# Mutating an antibody Fv against a MerR family regulator

The target is a MerR family transcriptional regulator from Bacteria candidate phyla, possibly a single domain of it.

Target sequence: MMEKLFYSISEVSEMFEIPAHVLRYWEKEFPFLNPKKNRVGRRIYTEKEIEIVRLIKHLLYDEGYTIDGARKKILRKRGSIQLRLDEEGVARYELKKIKEELKSILKKLEG

Starting Fv, numbered sequentially along each chain (H: marks heavy, L: light, and target residues have no prefix): VH: EVQLVESGGGLVQPGKSLKLSCEASGFTSNNDAAHWVRQAPGRGLESVAYIRLDSNITKYADAVKGRFTVSRDNAKNLLFLQMNILKSEDTAMYYCAREDNGLTYWGQGTMVTVSS VL: DIQMTQSPSSLPASLGDRVTINCQASQDIDDFLNWYQQKPGKAPKLLIYYASFLADGVPSRFSGSGSGRDSSFTISSLESEDIGSYYCQQLLYFPTTFGPGTKLEIK

A model of the two together, with the target as the first chain:
């Protein structure tokens, strides 16, 4: 049986019944949801991104998590069958989080 | 520079097993997919297996399902193809390839010959 | 599986000729169509991706076009180093499938 390797954001929007602008918002809020853009700037979702969208939708809509709660849940569930996140991407996200916390602390000390 | 190098091919009898390796060098990320593609002597190109390097997703051509397993070790930059219950129709040059839009990167191939 | 066809299967041509190879998929593959060149004893080399974009380092005499089910590949002025076999490939569905190839020869 043929298995599609690439999906447009419109196809993902139809598949999950989630507006494309919400999917773009999730891309900003969930760093592990990072579809590549092709040569003409079109977002290309692979099965990895499909599984991530499915999980995000489940946590937010079925389980009632906040955005921050869902992000933390997915990051801590590393190694499950749902997906294997790129180790470099996870490290980059944690570093970005630490940098923002340090900036906030420095601002308070200067203030 | 980017390079893929296959190894592990050889002459084996039908029903036996063989494990191919593909060593990647020069890649800056593993946010793509890799493919095993084979080419029988004098024949065209045929997909064998697919693996995402950023998830646990694998896919297999019908001809090899249940017999072949693709796997990876990103820390060592290795891709593997475990081939079990080999048949004469598995005789081919086996290439590993990685996506960068198309299949941009290919190794030189490793020859697998299955003959009694 | 998506079947890919190519025409012609063999293409004798003279240096400087404009040559065109056609490819057809058994169903809609949008623009997920690639072209490869293969020299004897060598791995395939990507020339064109997404139907019309040149891969890095590929000369501008190569071009491609098409979408949906029909695609074509053109060499505007054949050079001696262009001898080899050419394959189209769809990469939208797994198994990714290749056309049967076109053998380009200098006559």
């Amino acid at each position: 049986m043929m298995e599609k390797l690439f999906y447009s954001i419109s196809e993902v929007s139809e598949m999950f019944e989630i507006p494309a602008h919400v999917l773009r918002y999730w891309e900003k809020e969930f760093p592990f949801l990072n579809p590549k853009k092709n040569r003409v700037g079109r977002r290309i979702y692979t099965e990895k991104e499909i599984e991530i969208v499915r999980l995000i939708k489940h946590l937010l809509y079925d389980e009632g998590y906040t955005i921050d709660g869902a992000r933390k849940k997915i990051l801590r569930k590393r190694g499950s069958i749902q997906l294997r996140l790129d180790e470099e991407g996870v490290a980059r996200y944690e570093l970005k989080k630490i940098k923002e916390e340090l900036k906030s602390i420095l601002k308070k000390l200067e203030g | 520079e980017v390079q893929l190098v296959e190894s592990g091919g050889g002459l084996v009898q039908p029903g036996k097993s063989l494990k191919l390796s593909c060593e990647a060098s020069g890649f800056t990320s593993n946010n793509d997919a890799a493919h095993w593609v084979r080419q029988a002597p004098g024949r065209g190109l045929e997909s064998v297996a697919y693996i995402r390097l950023d998830s646990n997703i694998t896919k297999y051509a019908d001809a090899v399902k249940g017999r072949f397993t693709v796997s990876r070790d990103n820390a060592k930059n290795l891709l593997f193809l475990q081939m079990n219950i080999l048949k004469s129709e598995d005789t081919a040059m086996y290439y590993c390839a990685r996506e960068d839009n198309g299949l941009t990167y290919w190794g030189q191939g490793t020859m697998v010959t299955v003959s009694s | 599986d998506i079947q890919m066809t190519q025409s012609p299967s063999s293409l004798p041509a003279s240096l400087g000729d404009r040559v065109t190879i056609n490819c057809q998929a058994s169903q809609d593959i949008d623009d997920f169509l690639n072209w490869y060149q293969q020299k004897p004893g060598k791995a395939p080399k990507l020339l064109i991706y997404y139907a019309s974009f040149l891969a890095d380092g590929v000369p501008s005499r190569f071009s491609g076009s098409g979408s949906g089910r029909d695609s074509s590949f053109t060499i505007s002025s054949l050079e001696s180093e262009d001898i080899g076999s050419y394959y189209c490939q769809q990469l939208l569905y797994f198994p990714t499938t290749f056309g049967p190839g076109t053998k380009l020869e200098i006559k």

All structures and outcomes here are computed predictions, not laboratory measurements.

## Trial 1

Is predicted binding lower or higher after H:S29Y/L:F53P/L:L92V?

Prediction: Far lower than for the starting design, which remains the current lead. Originally, L:F53 rests against R39 and V40, while L:L92 touches K4 and F6 and pairs its backbone with L5. H:S29 has no stable contact. The variant cannot be placed reliably on the target, so contacts cannot show which mutation is responsible.

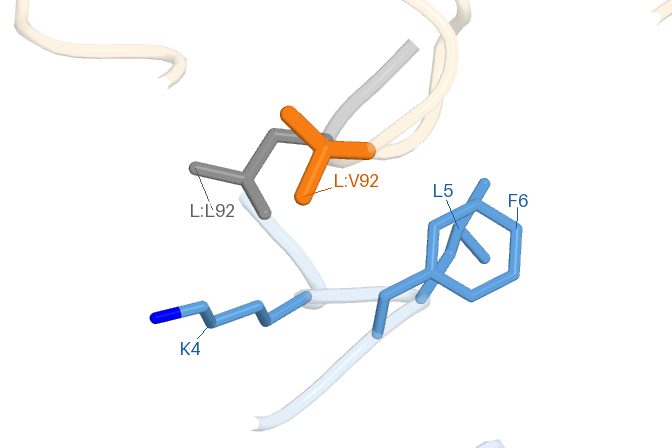
L:L92V near K4, L5 and F6, with the old side chain gray, the new one orange and target residues blue. These views use one predicted model apiece and draw its polar contacts as dashes; the discussion ignores those that don't recur across predictions.

## Trial 2

Does H:D32R/L:F32Y/L:Y49F tend to improve or spoil modelled binding?

Prediction: It tends to spoil it. L:Y32 keeps the F6 contact, but L:F49 lacks the hydroxyl and loses the hydrogen bond to R39. H:R32 gives up a faint contact with K36 and may repel that lysine. The H:N31 hydrogen bonds to K36 and the L:D30 salt bridge to R42 also disappear.

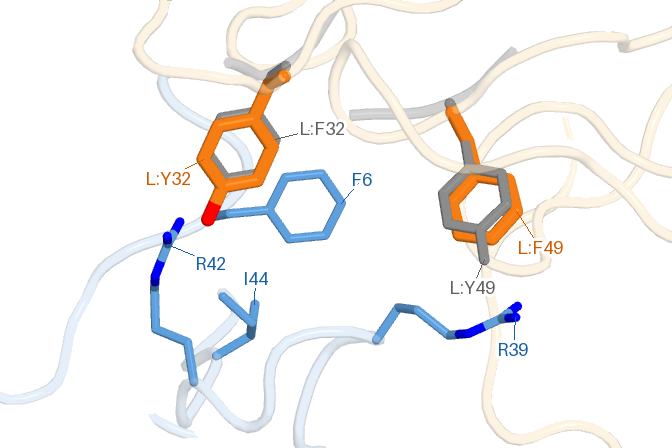
L:F32Y and L:Y49F with target residues F6, R39, R42 and I44.

## Trial 3

Would you keep the L:F32L/L:Y50K/L:F94N variant or drop it?

Prediction: Drop it; expected binding suffers greatly. The mutations remove aromatic rings that lie against F6, N38 and L5, respectively. The Fv adopts a different pose, with L:L32 against D68 and K72 and the L:N94 backbone bonded to G64. Together, the rings probably help hold the original site.

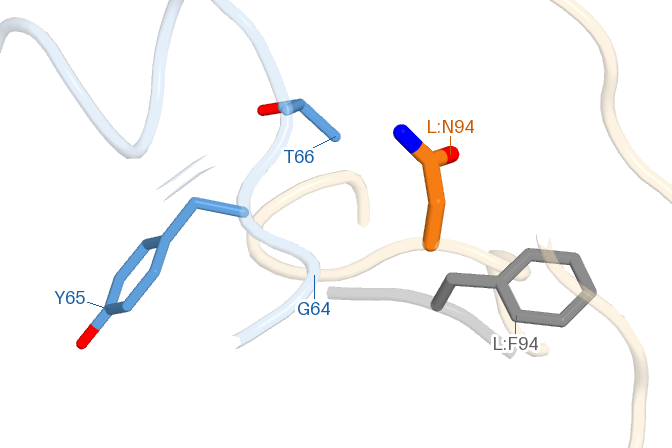
L:F94N near target G64, Y65 and T66, with the old binder laid onto the new pose.

## Trial 4

Does H:N56D/H:D100W/L:F32Y lower or raise computed binding?

Prediction: It raises it, and this variant becomes the current lead. H:D56 grazes Q82 instead of L83 and R84, H:W100 finds no stable partner, and L:Y32 still meets F6. The benefit may be indirect: H:D32 gains a salt bridge to K36, and L:Y50 hydrogen-bonds to N38 and reaches V40, although the L:D31 bridge to R42 is among the losses. No single mutation can be credited.

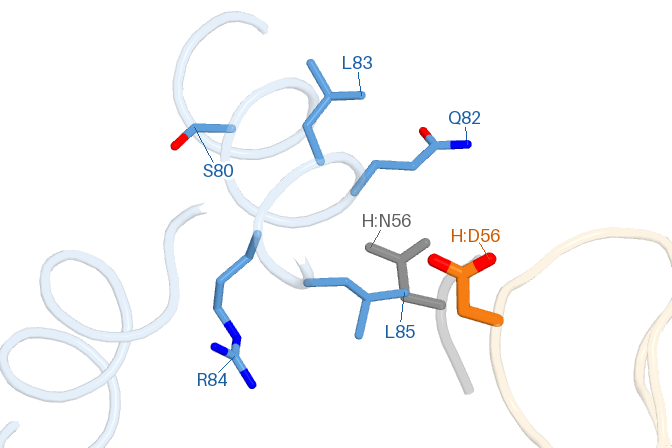
H:N56D with target residues including Q82, L83 and R84.

## Trial 5

Is H:Y50M/H:R52Q/H:S55Q expected to improve or spoil binding?

Prediction: It tends to spoil it. H:Q52 removes a positive charge near K36, while H:M50 and H:Q55 preserve contacts with L5 and K48, respectively. However, H:I57 loses K48 and L:F53 loses R39. Poorer packing may outweigh the relief of repulsion.

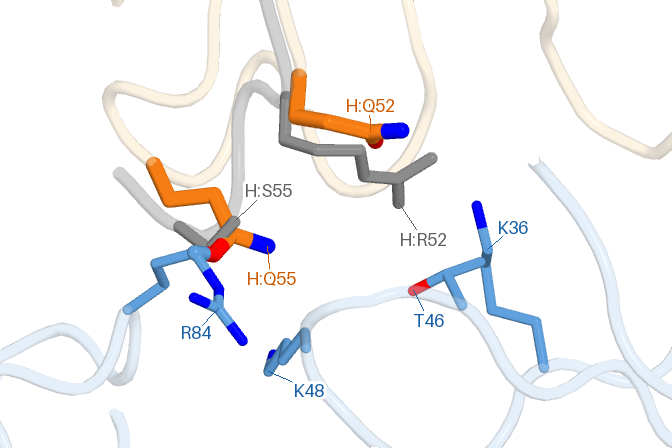
H:S55Q and H:R52Q with target K36, T46, K48 and R84.

## Trial 6

Would you keep L:F53Y or drop it?

Prediction: Either way; modelled binding hardly shifts, and the current lead stays. With its added hydroxyl, the ring trades R39 for V40, and L:D31 regains its salt bridge to R42. These changes seem to balance.

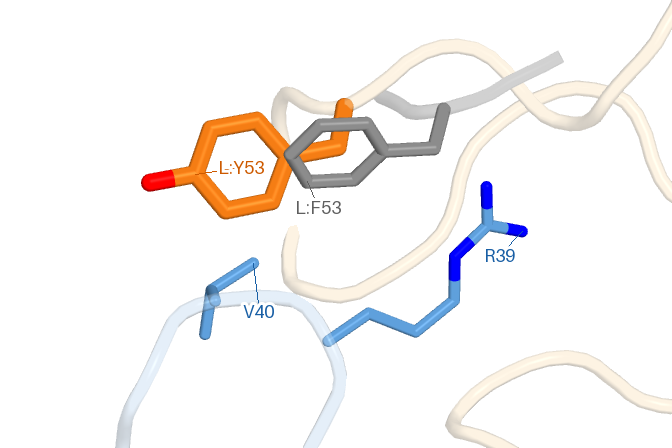
L:F53Y beside target R39 and V40.

## Trial 7

Is predicted binding lower or higher after H:D54L/H:E99S/L:Y32N?

Prediction: Far lower. In the current lead, H:D54 lightly brushes K48, H:E99 grazes F6, and L:Y32 lies against F6. Losing the acids and the ring plausibly costs both charge attraction and aromatic packing, but the variant has no dependable pose in which to check this.

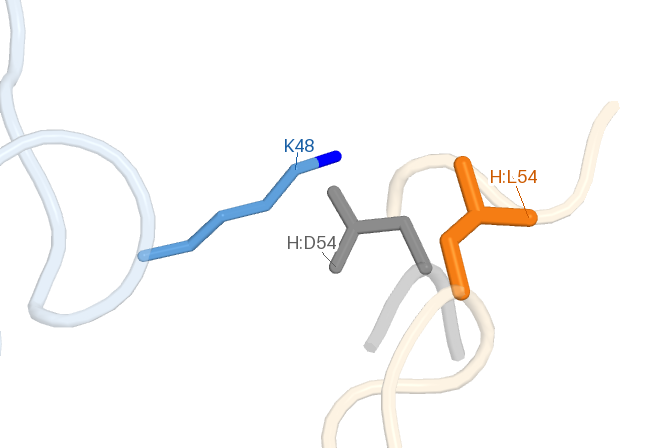
H:D54L near target K48, with the variant laid onto the earlier design's pose.

## Trial 8

Does H:A33H tend to improve or spoil computed binding?

Prediction: It tends to spoil it. Histidine reaches F6, where alanine has no lasting contact, and salt bridges form from L:D31 to R42 and L:D56 to R39. Yet H:D32 loses its bridge to K36, H:I57 leaves K48 and L:F53 leaves R39. In this background, the larger side chain may unsettle the fit.

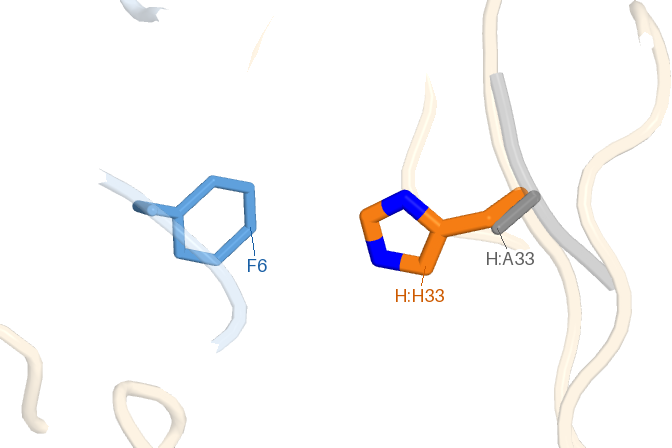
H:A33H beside target F6.

## Trial 9

Is L:L91I one to keep or drop?

Prediction: Either way; expected binding is about the same, so the current lead stands. Both isomers only skim L5 and F6, which may explain why the branching matters little. Nearby, L:Y49 gains packing with R39 as L:Y50 loses V40.

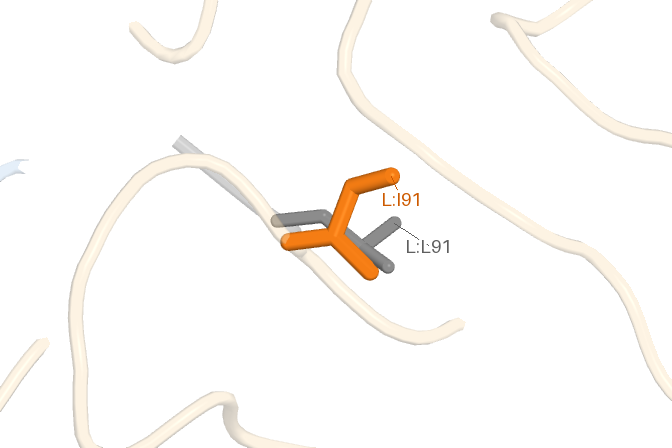
L:L91I, with no target residue close enough to be drawn.

## Trial 10

Is modelled binding lower or higher with H:R52Q/H:D56N/L:F53N?

Prediction: Neither; it is essentially the same, and the current lead is retained. H:Q52 replaces a like-charge approach to K36 with a hydrogen bond to T46. H:N56 loses a faint Q82 contact, and L:N53 gives up R39 and only grazes V40. Gains and losses may cancel.

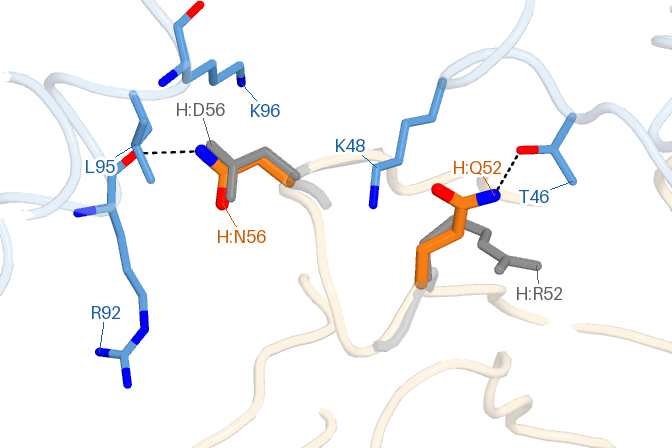
H:R52Q and H:D56N with target T46, K48, R92, L95 and K96, the old binder laid onto the new pose.

## Trial 11

Is L:L92F predicted to improve or spoil binding?

Prediction: It tends to spoil it. Like leucine, phenylalanine touches K4 and F6 and keeps the backbone hydrogen bond to L5, so the contacts do not explain the decline. A bulky, rigid ring may simply fit less well.

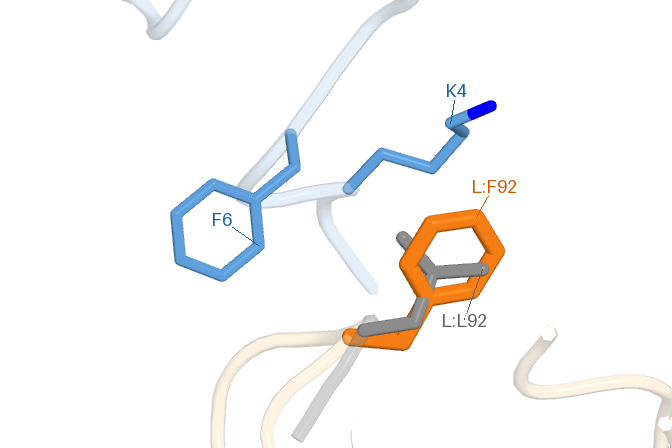
L:L92F with target K4 and F6.

## Trial 12

Would you keep the H:D56E/L:F53M/L:L92F variant or drop it?

Prediction: Drop it; computed binding suffers badly. The longer H:E56 settles against Q82, but L:M53 only brushes R39, and L:F92 loses K4 while retaining L5 and F6. L:L92F is unfavorable alone and probably contributes, though the larger loss belongs to the combination.

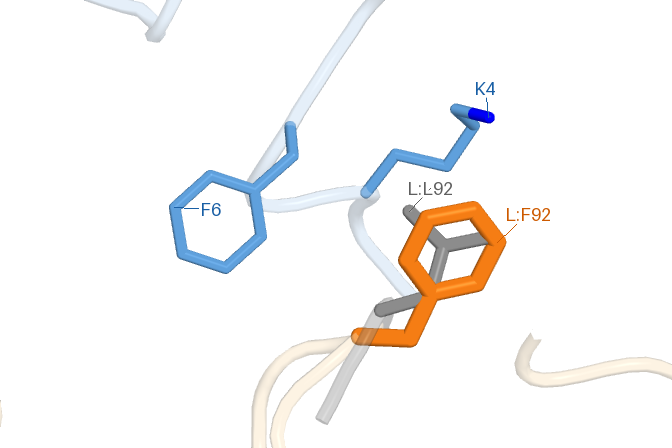
L:L92F in this variant, beside target K4 and F6.

## Trial 13

Does L:Y49D lower or raise predicted binding?

Prediction: Neither; it is essentially unchanged, as is the current lead. Aspartate turns a marginal R39 contact into a salt bridge, and the L:L54 backbone also bonds to R39. Meanwhile L:Y50 loses its hydrogen bond to N38. That loss, or the cost of stripping water from the charges, may offset the gains.

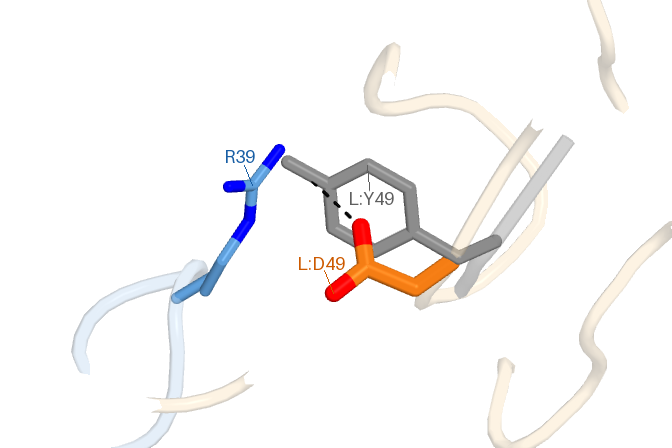
L:Y49D beside target R39.

## Trial 14

Does H:R52I tend to improve or spoil modelled binding?

Prediction: It tends to improve it, and the variant becomes the current lead. Arginine holds a positive charge near K36, whereas isoleucine nestles against K48, whose long hydrocarbon stem suits a nonpolar neighbor. Glutamine also removes the charge, but neither combination containing it improves, suggesting that the packing matters.

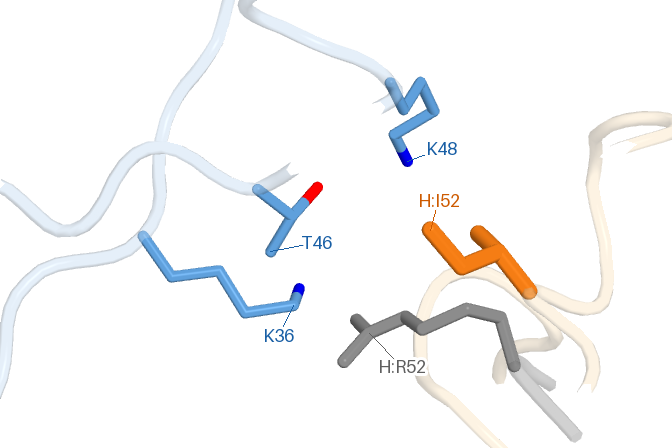
H:R52I with target K36, T46 and K48.

## Trial 15

Would you keep H:D54I or drop it?

Prediction: Drop it; expected binding falls sharply. In the current lead, H:D54 forms a salt bridge with K48. Isoleucine still touches that lysine but cannot pair with its charge, and H:N31 loses a hydrogen bond to K36. The acid appears important, consistent with trial 7.

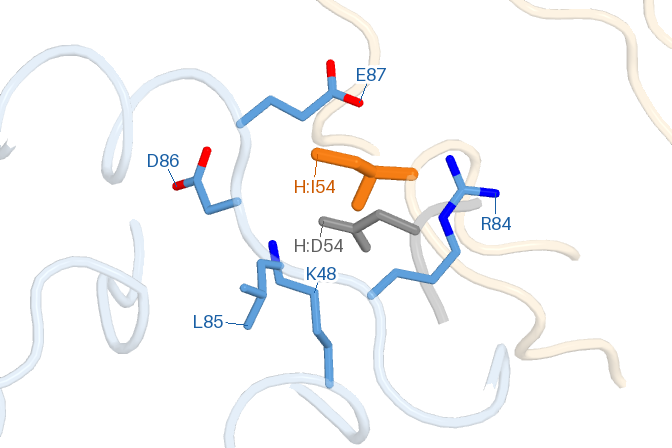
H:D54I with target K48 and R84 through E87.

## Trial 16

Is computed binding lower or higher after H:Y50M?

Prediction: Lower. Methionine keeps the L5 contact and L:Y93 even gains E3, so the contacts offer no clear cause. A flat aromatic ring may support L5 better than a flexible chain, which would also fit trial 5.

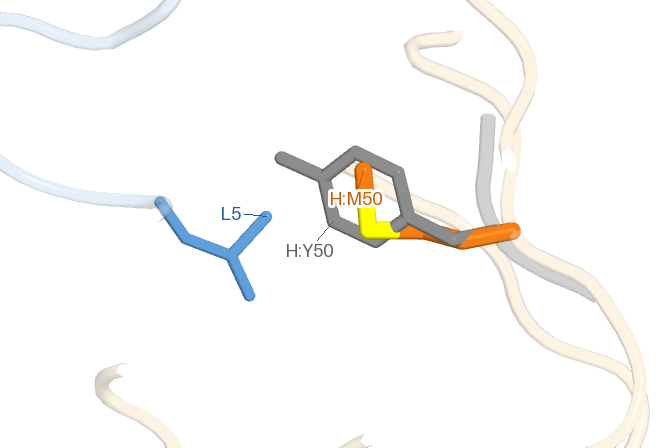
H:Y50M beside target L5.

## Trial 17

Is H:D32I/H:D54K/L:F53H expected to improve or spoil binding?

Prediction: It spoils it severely. The salt bridges from H:D32 to K36 and H:D54 to K48 vanish, and H:K54 brings a like charge toward K48. L:H53 trades R39 for V40. New R39 contacts from H:N101 and H:L103 apparently cannot compensate.

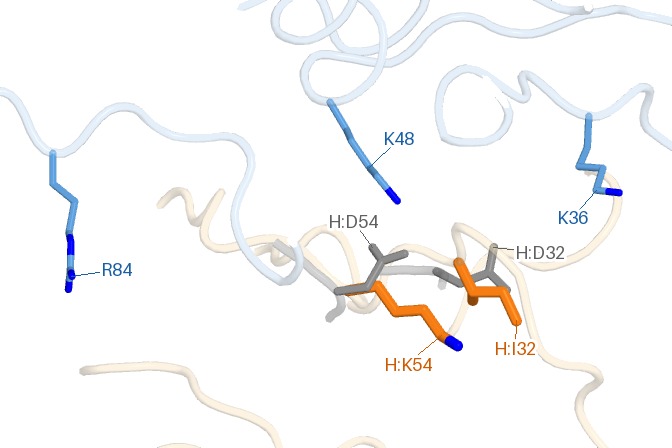
H:D54K and H:D32I with target K36, K48 and R84.

## Trial 18

Would you keep the H:A33H/H:G102A/L:T96V variant or drop it?

Prediction: Keep it; modelled binding improves, making this the current lead. H:H33 now meets T46, H:A102 has no stable contact, and L:V96 skims L5 as threonine does. H:W100 gains packing with F6 and K36, and H:S55 with K48, although H:D32 loses its salt bridge. Since H:A33H alone is unfavorable in trial 8, its effect may depend on its surroundings, or the other mutations may outweigh it.

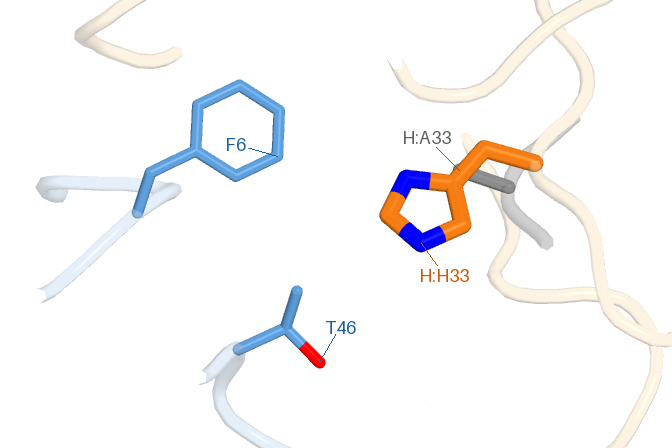
H:A33H with target F6 and T46.

## The resulting design and what the target wants

The best design comes from trial 18 and is predicted to bind far better than the start. It carries H:A33H/H:R52I/H:N56D/H:D100W/H:G102A/L:F32Y/L:T96V.

Final sequence: VH: EVQLVESGGGLVQPGKSLKLSCEASGFTSNNDHAHWVRQAPGRGLESVAYIILDSDITKYADAVKGRFTVSRDNAKNLLFLQMNILKSEDTAMYYCAREWNALTYWGQGTMVTVSS VL: DIQMTQSPSSLPASLGDRVTINCQASQDIDDYLNWYQQKPGKAPKLLIYYASFLADGVPSRFSGSGSGRDSSFTISSLESEDIGSYYCQQLLYFPVTFGPGTKLEIK

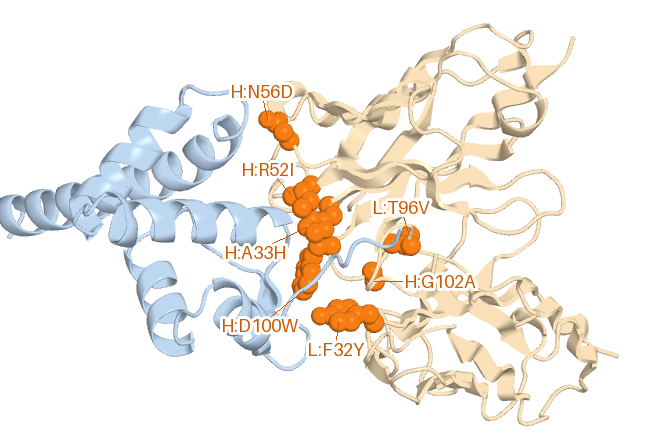
The final complex, with the target pale blue, the binder pale orange and side chains that differ from the start as orange spheres.

Along the target's M2 to F6 segment, the predictions favor backbone pairing surrounded by nonpolar packing. L:L92 and L:F94 supply the backbone bonds, with aromatic H:Y50 against L5 and L:Y32 against F6.

Around K48, they favor an acid at H:54 for the charge and isoleucine at H:52 for packing. H:I57 lies alongside, and H:K59 bridges to E3 and E47.

From K36 to V40, the favored design relies largely on aromatics. H:W100 spans K36 to N38 as well as F6 and I44, L:Y50 meets N38 and V40, and L:Y49 and L:F53 contact R39. This edge tolerates L:Y49D or L:F53Y without gain.

The predictions argue against a nonpolar or positive residue at H:54, methionine at H:50, phenylalanine at L:92, and removing several light-chain rings at once. They favor judging the whole interface, since an added contact or salt bridge often brings no improvement.